# Shaping a minibinder against a chemoreceptor zinc-binding domain

The target is a chemoreceptor zinc-binding domain-containing protein from Pseudomonadota, and the sequence used here may be just one domain of it. The binding site lies on its helices, where hydrophobic side chains mix with polar and acidic ones.

Target sequence: MVHTHTAHDPVLDHSRRMTKEEALRQVRLAKSSHIRWRAYVQAMVAGLKIEEKRAPIHHKECDFGHWFYNDGFRAFGHWQIYQDVEYSHELLHAVYQLVFNACGNGEQARAAALAEQLVGISHSLLEAIALLEEEMQASSQELF

The starting design was an 87-residue minibinder that met this site mainly through its third and fourth helices.

Starting sequence: MAKKMSEEELEEIIREIARLAGVEDDEELIRRLMKYARKSPRMLDKLNAARNLDEVLDSEYSERIERFKKVQIRILYRRLKRGEARQ

In silico complex, binder last:
Amino acid sequence: MVHTHTAHDPVLDHSRRMTKEEALRQVRLAKSSHIRWRAYVQAMVAGLKIEEKRAPIHHKECDFGHWFYNDGFRAFGHWQIYQDVEYSHELLHAVYQLVFNACGNGEQARAAALAEQLVGISHSLLEAIALLEEEMQASSQELF
Amino acid sequence: MAKKMSEEELEEIIREIARLAGVEDDEELIRRLMKYARKSPRMLDKLNAARNLDEVLDSEYSERIERFKKVQIRILYRRLKRGEARQ
Repeated sequence: MVHTHTAHDPVLDHSRRMTKEEALRQVRLAKSSHIRWRAYVQAMVAGLKIEEKRAPIHHKECDFGHWFYNDGFRAFGHWQIYQDVEYSHELLHAVYQLVFNACGNGEQARAAALAEQLVGISHSLLEAIALLEEEMQASSQELF
Repeated sequence: MAKKMSEEELEEIIREIARLAGVEDDEELIRRLMKYARKSPRMLDKLNAARNLDEVLDSEYSERIERFKKVQIRILYRRLKRGEARQ
């Protein structure tokens, strides 16, 4: 034991770090939150009344966004794959805004077409999340 | 759901994405990306979604669409490398 409790002791620095297990848990919760959000969007396009809080328009207000744009971003925002998840998620919500507007204007055919594009973006987001999870799994515990 | 994409459409979007990523001169990489994408129905679906966004969204979204297209090539590249390492 040459060096203990220094800059290389991440478990004891609560202000700067999280455990690998906590990061993986949050990513898995983010994946689940996204799938649930998408299901509510698709239900809305199908004509069901959906409370806005179940499918928030703003990307930072959804359950996905609470951790992702705060603690997660501070810890992993420099990873390219984390940024790729961010880009996909922001575009997803921009397209959702258009779906929401089309539904509100009674433009059901346009809403359905945009929702198909949203599903395509969702598949890319889920792949990026899977790659983020893989990168976290492969990382040394010391890097957290 | 996934839409069918012709070989010409696939090449067109992969070359556009390569151009945006600054690797448009790497013909071997483009060939390998096309080969991998043809084997992956989910990747074809993602690439088709990226292409269709230019058709349905206003020019004010073009920067976000370009970033998203770059994401697709990075995802494709990561999966290509993983697939080659397994062989």

Every structure and binding effect described here was predicted by computation, not measured. A script chose the changes, all of them in the binder, and each mutant was compared with its parent, the best design up to that point.

## 1. Y61->Q

The binder's Y61, on helix 4, rested against target residues A94 and L98. Replacing it with glutamine was predicted to impair binding. Q61 only grazed A94 and no longer reached L98, probably because a slim, polar side chain covers this hydrophobic patch less well than a ring.

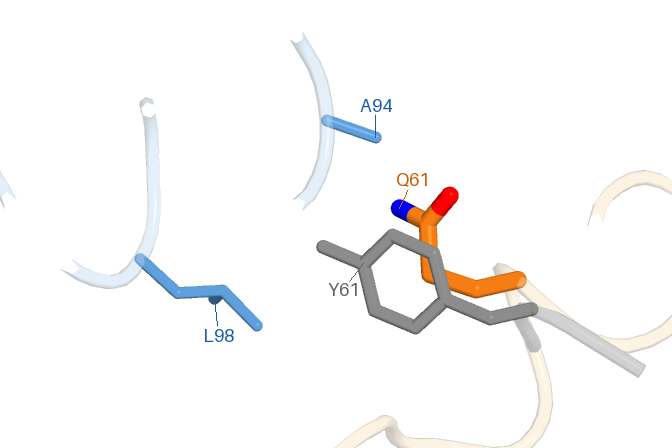
Y61->Q beside A94 and L98, with the old side chain in gray, the new one in orange and target residues in blue. Here and below, any dashes link polar atoms that lie close in one sampled model; the text follows the consensus of the predictions, so the two can differ.

## 2. R82->K

Farther along helix 4, R82 formed a salt bridge with the target's E134. The change to lysine was predicted to be harmless, though no help either. K82 made the same bridge, suggesting that either positive side chain could serve.

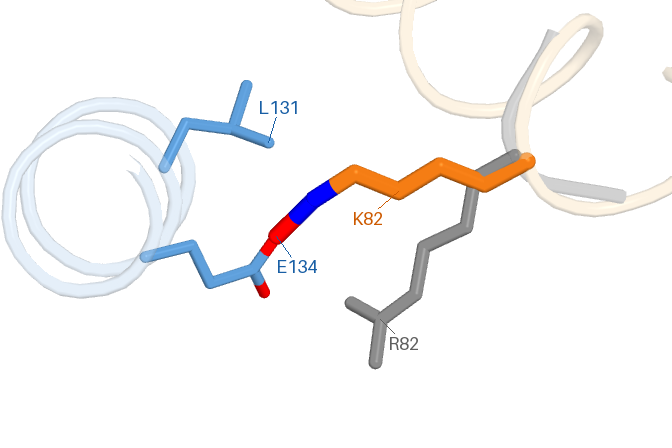
R82->K with target residues L131 and E134.

## 3. R67->P

R67 of helix 4 leaned on the target's Y87 and paired with its E90. Proline here was strongly disfavored by the calculation. The mutant could not be placed reliably on the target, so its contacts are unknown. Proline carries no charge and lacks the backbone NH that a helix uses for hydrogen bonding, so both the salt bridge and the helix may have suffered.

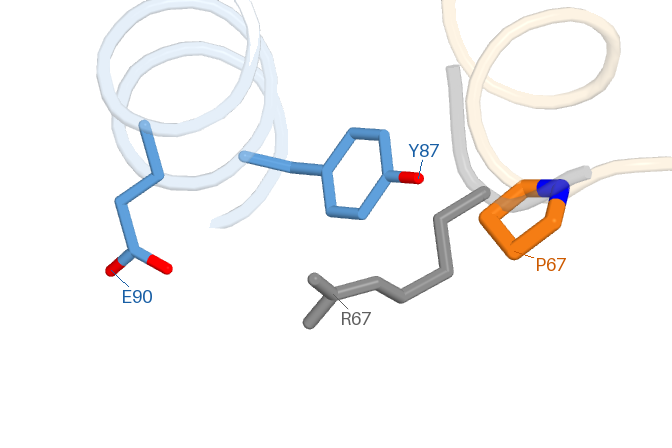
R67->P with target residues Y87 and E90.

## 4. Y61->V

This mutant put valine in place of the tyrosine that covered the target's A94 and L98. It was predicted to bind far worse, and no trustworthy model of the complex emerged. With glutamine also faring poorly, a reasonable inference is that the position needs a large nonpolar surface. Valine is hydrophobic but short, and its branching near the backbone is awkward in a helix.

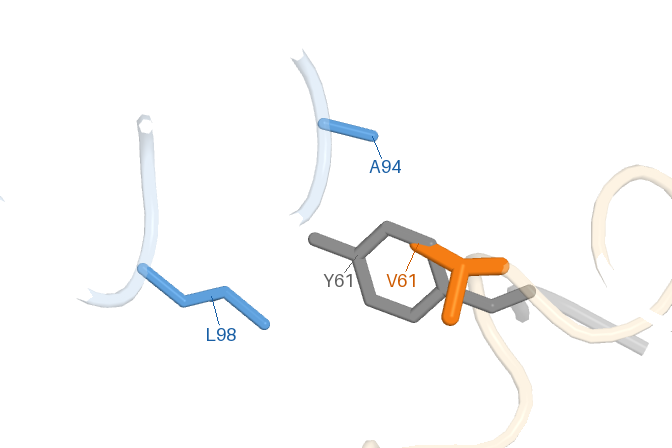
Y61->V with target residues A94 and L98.

## 5. R82->Y

Tyrosine replaced R82, the binder's salt-bridge partner for target E134. The predicted effect was neutral, even though Y82 made no lasting contact with the target. That bridge apparently added little, perhaps because it sat at the edge of the interface and the binder's R79 also paired with E134.

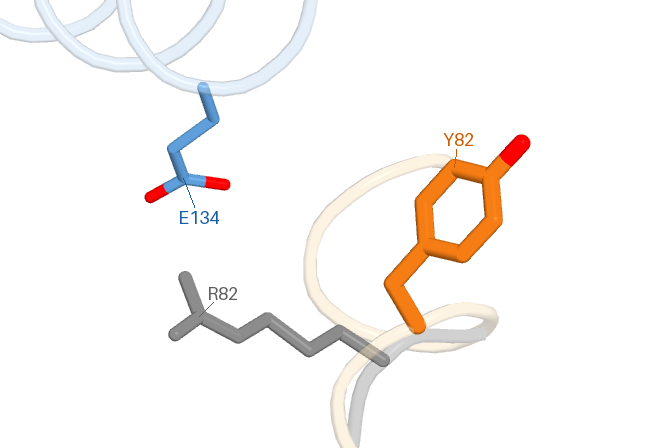
R82->Y with target residue E134.

## 6. V56->M

On helix 3, V56 touched a single target residue, L114. Methionine was predicted to improve binding, and this mutant became the parent. M56 kept L114 and added A113, so its longer, flexible side chain probably covered hydrophobic surface beyond valine's reach.

The rest of the interface shifted too. Binder residues D45, K46 and A49 gained contacts with the target's H123, G120 and Q117, respectively. On helix 4, Y61 lost touch with target A94, F68 with S88, and R79 with L131.

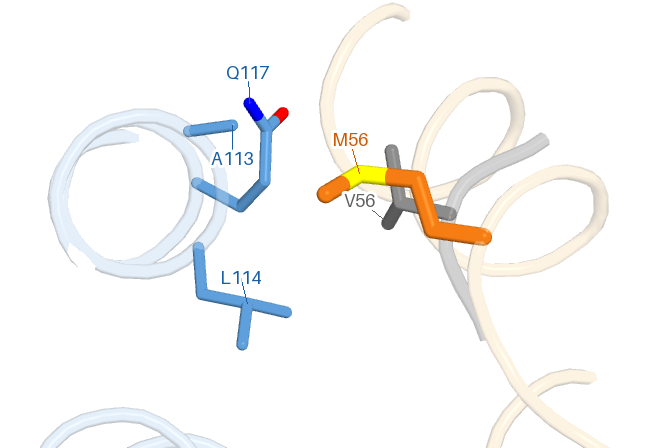
V56->M with target residues A113, L114 and Q117.

## 7. R42->T

R42, also on helix 3, lay against the target's H123. With threonine there, the design was predicted to bind about as well as its parent. T42 still touched H123, so in this parent the arginine's length and charge seemed to offer little extra.

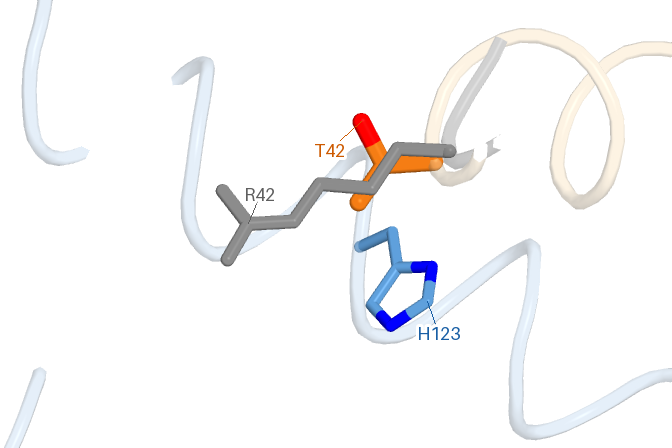
R42->T with target residue H123.

## 8. K46->M

K46 of helix 3 lay across the target's G120, H123 and S124 and made a salt bridge with E127. The predicted effect of methionine was positive, and the change was carried forward alongside V56->M.

M46 kept H123 and S124 but gave up G120 and the bridge. The binder's R42 now paired with E127, and M43 also touched it, while A49 lost its contact with target Q117 and R79 no longer packed against E127. Methionine may suit this spot because it offers a lysine-like shape without a charge to bury, leaving a neighbor to satisfy the glutamate.

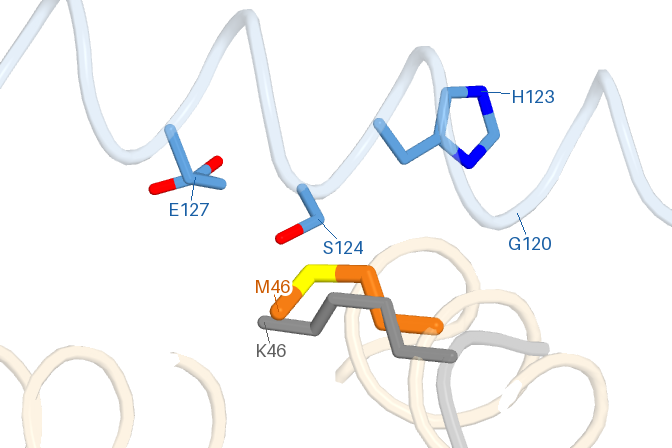
K46->M with target residues G120, H123, S124 and E127.

## 9. N52->Q

In the new parent, N52 of helix 3 touched the target's Q117 and hydrogen-bonded to it. Lengthening it to glutamine was neither favored nor disfavored by the calculation. Q52 kept the contact without the hydrogen bond. The binder's A49 replaced M56 against Q117, and R67 lost its bridge to target E90. Neither polar link appeared decisive.

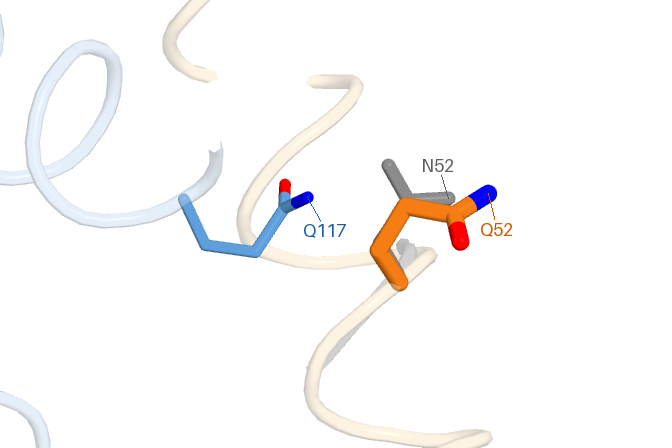
N52->Q with target residue Q117.

## 10. R74->H

R74 on helix 4 lay against the target's Q80 and D84, forming a salt bridge with the latter. Histidine left predicted binding essentially unchanged. H74 touched both residues and hydrogen-bonded to D84, which may have stood in for the charge pair. Elsewhere, R78 reached target I81, while M43 and I75 lost contact with target E127 and A128, respectively.

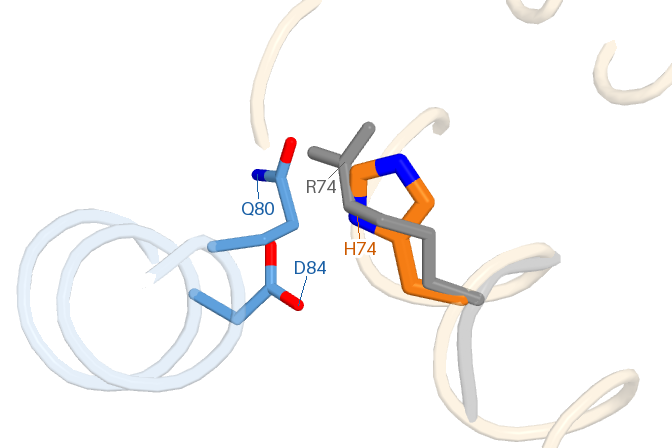
R74->H with target residues Q80 and D84.

## 11. R82->K

Lysine was tried again at R82, which still paired with target E134, now in the parent carrying both methionines. Once more the predicted effect was negligible. K82 preserved the salt bridge, in keeping with a tolerant position at the rim.

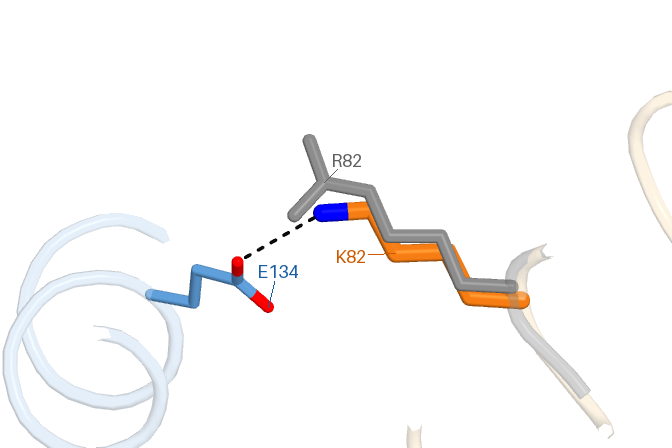
R82->K with target residue E134.

## 12. I75->Y

I75 of helix 4 nestled among the target's S124, E127, A128 and L131. Tyrosine was predicted to be harmful. Y75 kept all four contacts and even added hydrogen bonds to the backbone of S124 and A128, but the binder's R42 and M43 both lost E127, salt bridge included. The larger ring may have crowded the site and nudged helix 3 aside, at a cost the new bonds did not repay.

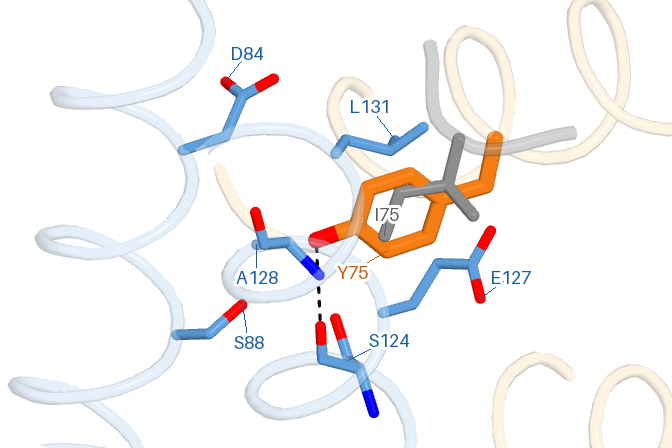
I75->Y with target residues D84, S88, S124, E127, A128 and L131.

## 13. A49->I

A49, on helix 3, sat against the target's G120. Isoleucine was predicted to impair binding severely. I49 touched Q117 as well as G120, but R42 came away from target H123 and no longer packed against E127, and M43 lost E127 too. Glycine has no side chain, which lets a partner helix approach closely, and a bulky residue opposite it probably wedged the two apart.

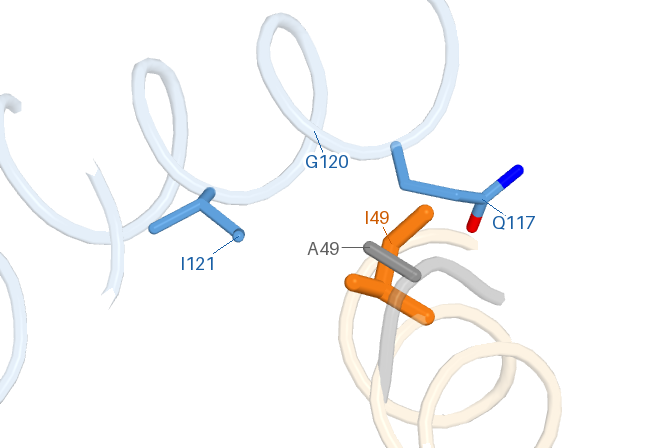
A49->I with target residues Q117, G120 and I121.

## 14. Y61->F

In this parent, Y61 touched only L98 on the target. Phenylalanine, which is tyrosine without its hydroxyl, was predicted to be harmless, with no clear gain. F61 held the same contact. Together with the earlier glutamine and valine mutants, this points to the aromatic ring as the useful part.

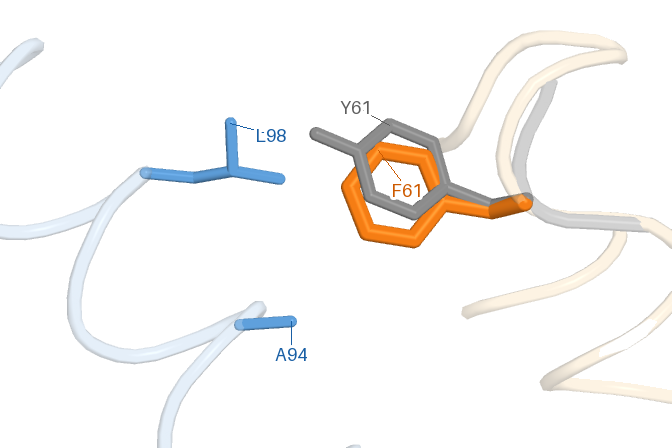
Y61->F with target residues A94 and L98.

## 15. R42->N

Since K46->M, the binder's R42 had both touched target H123 and bridged to E127. The asparagine mutant was predicted to bind worse. N42 reached only H123, and A49 took over from M56 against target Q117. Threonine had been tolerated while K46 still paired with E127, so position 42 probably mattered more once it had inherited that contact.

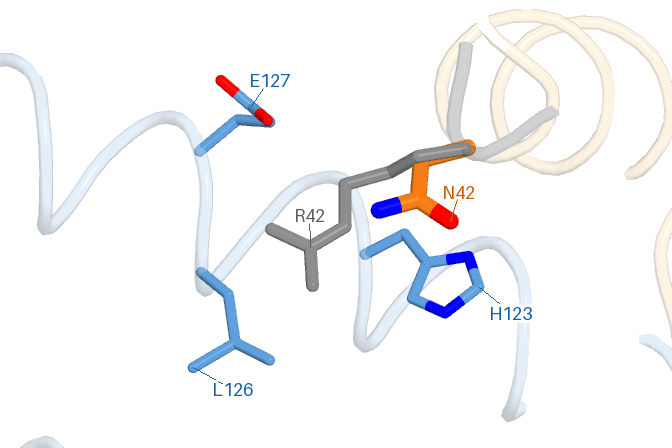
R42->N with target residues H123, L126 and E127.

## 16. R64->K

R64 of helix 4 only brushed the target's L91 and A94. Swapping it for lysine had no appreciable predicted effect. K64 settled against A94, but exchanging one long, positive side chain for another at such a light contact apparently mattered little.

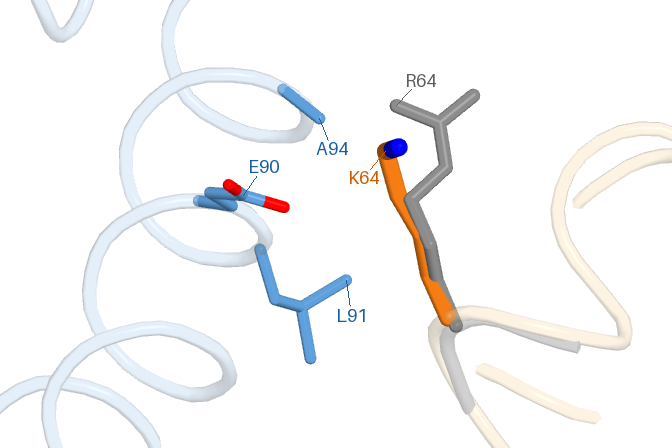
R64->K with target residues E90, L91 and A94.

## 17. R42->W

Tryptophan replaced the arginine that lay on the target's H123 and paired with E127. This mutant was predicted to bind much like the parent. W42 made no salt bridge but spread across H123, L126 and E127, while A49 regained target Q117. The broad ring may have made up in packing what it lost in charge, which the short asparagine could not do.

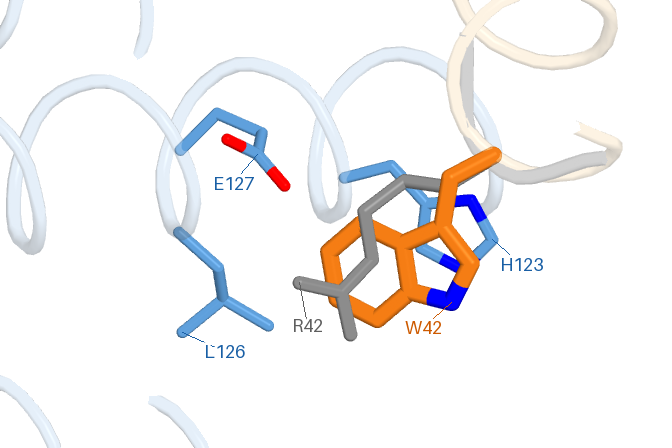
R42->W with target residues H123, L126 and E127.

## 18. V71->P

V71, within helix 4, touched the target's D84 and Y87. The predicted effect of proline was negative. P71 kept both contacts, and R64, F68 and R82 gained packing against target A94, S88 and E134, respectively. However, R42 no longer packed on E127, nor R74 on D84. These mixed shifts do not clearly explain the result, though proline may have distorted the helix.

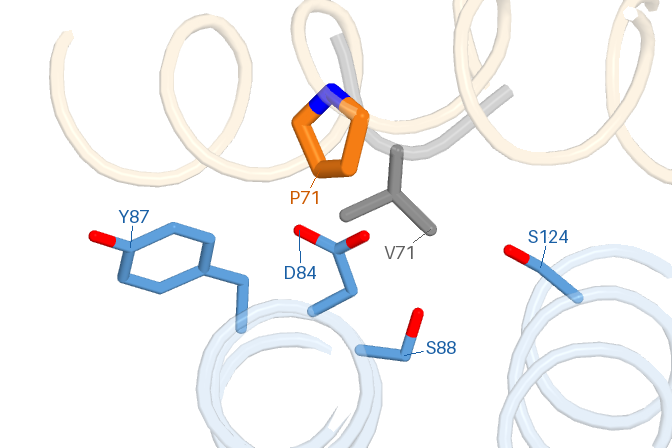
V71->P with target residues D84, Y87, S88 and S124.

## The final design

The best design was mutant 8, carrying K46->M + V56->M. It was predicted to bind far better than the starting design, and its interface was modelled with confidence.

Final sequence: MAKKMSEEELEEIIREIARLAGVEDDEELIRRLMKYARKSPRMLDMLNAARNLDEMLDSEYSERIERFKKVQIRILYRRLKRGEARQ

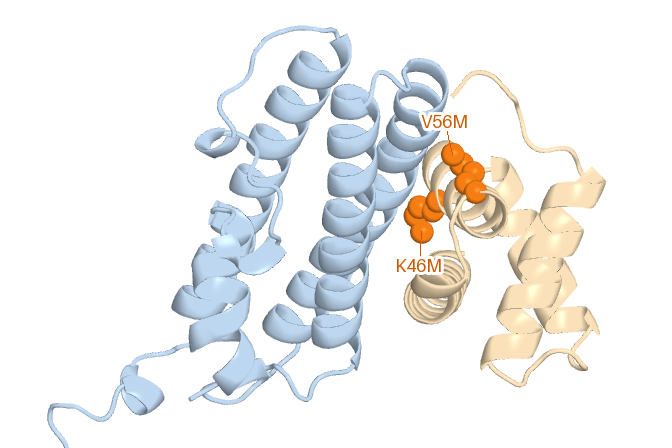
The final complex, with the target in pale blue, the binder in pale orange and the side chains at positions 46 and 56 as orange spheres.

## What this target wants

The predictions favor nonpolar side chains sized to their surroundings. On the binder's helix 3, that means methionine at 56 against the target's A113 and L114, methionine at 46 over H123 and S124, and a small alanine at 49 facing G120. On helix 4, they favor an aromatic ring at 61 for target L98, and isoleucine over tyrosine at 75 beside A128 and L131. The binder's L53, L57 and F68 also covered the target's hydrophobic center, but were never varied.

Charge was more negotiable. With methionine at 46, the calculation favors a side chain at binder position 42 long enough to reach target E127, whether arginine or tryptophan. Positions 52, 64, 74 and 82 tolerated the replacements tried.

The predictions argue against bulk at 49 or 75, against giving up the ring at 61, and against proline at 67 or 71 in helix 4. Extra contacts at one residue were no guarantee of better predicted binding when its neighbors lost theirs.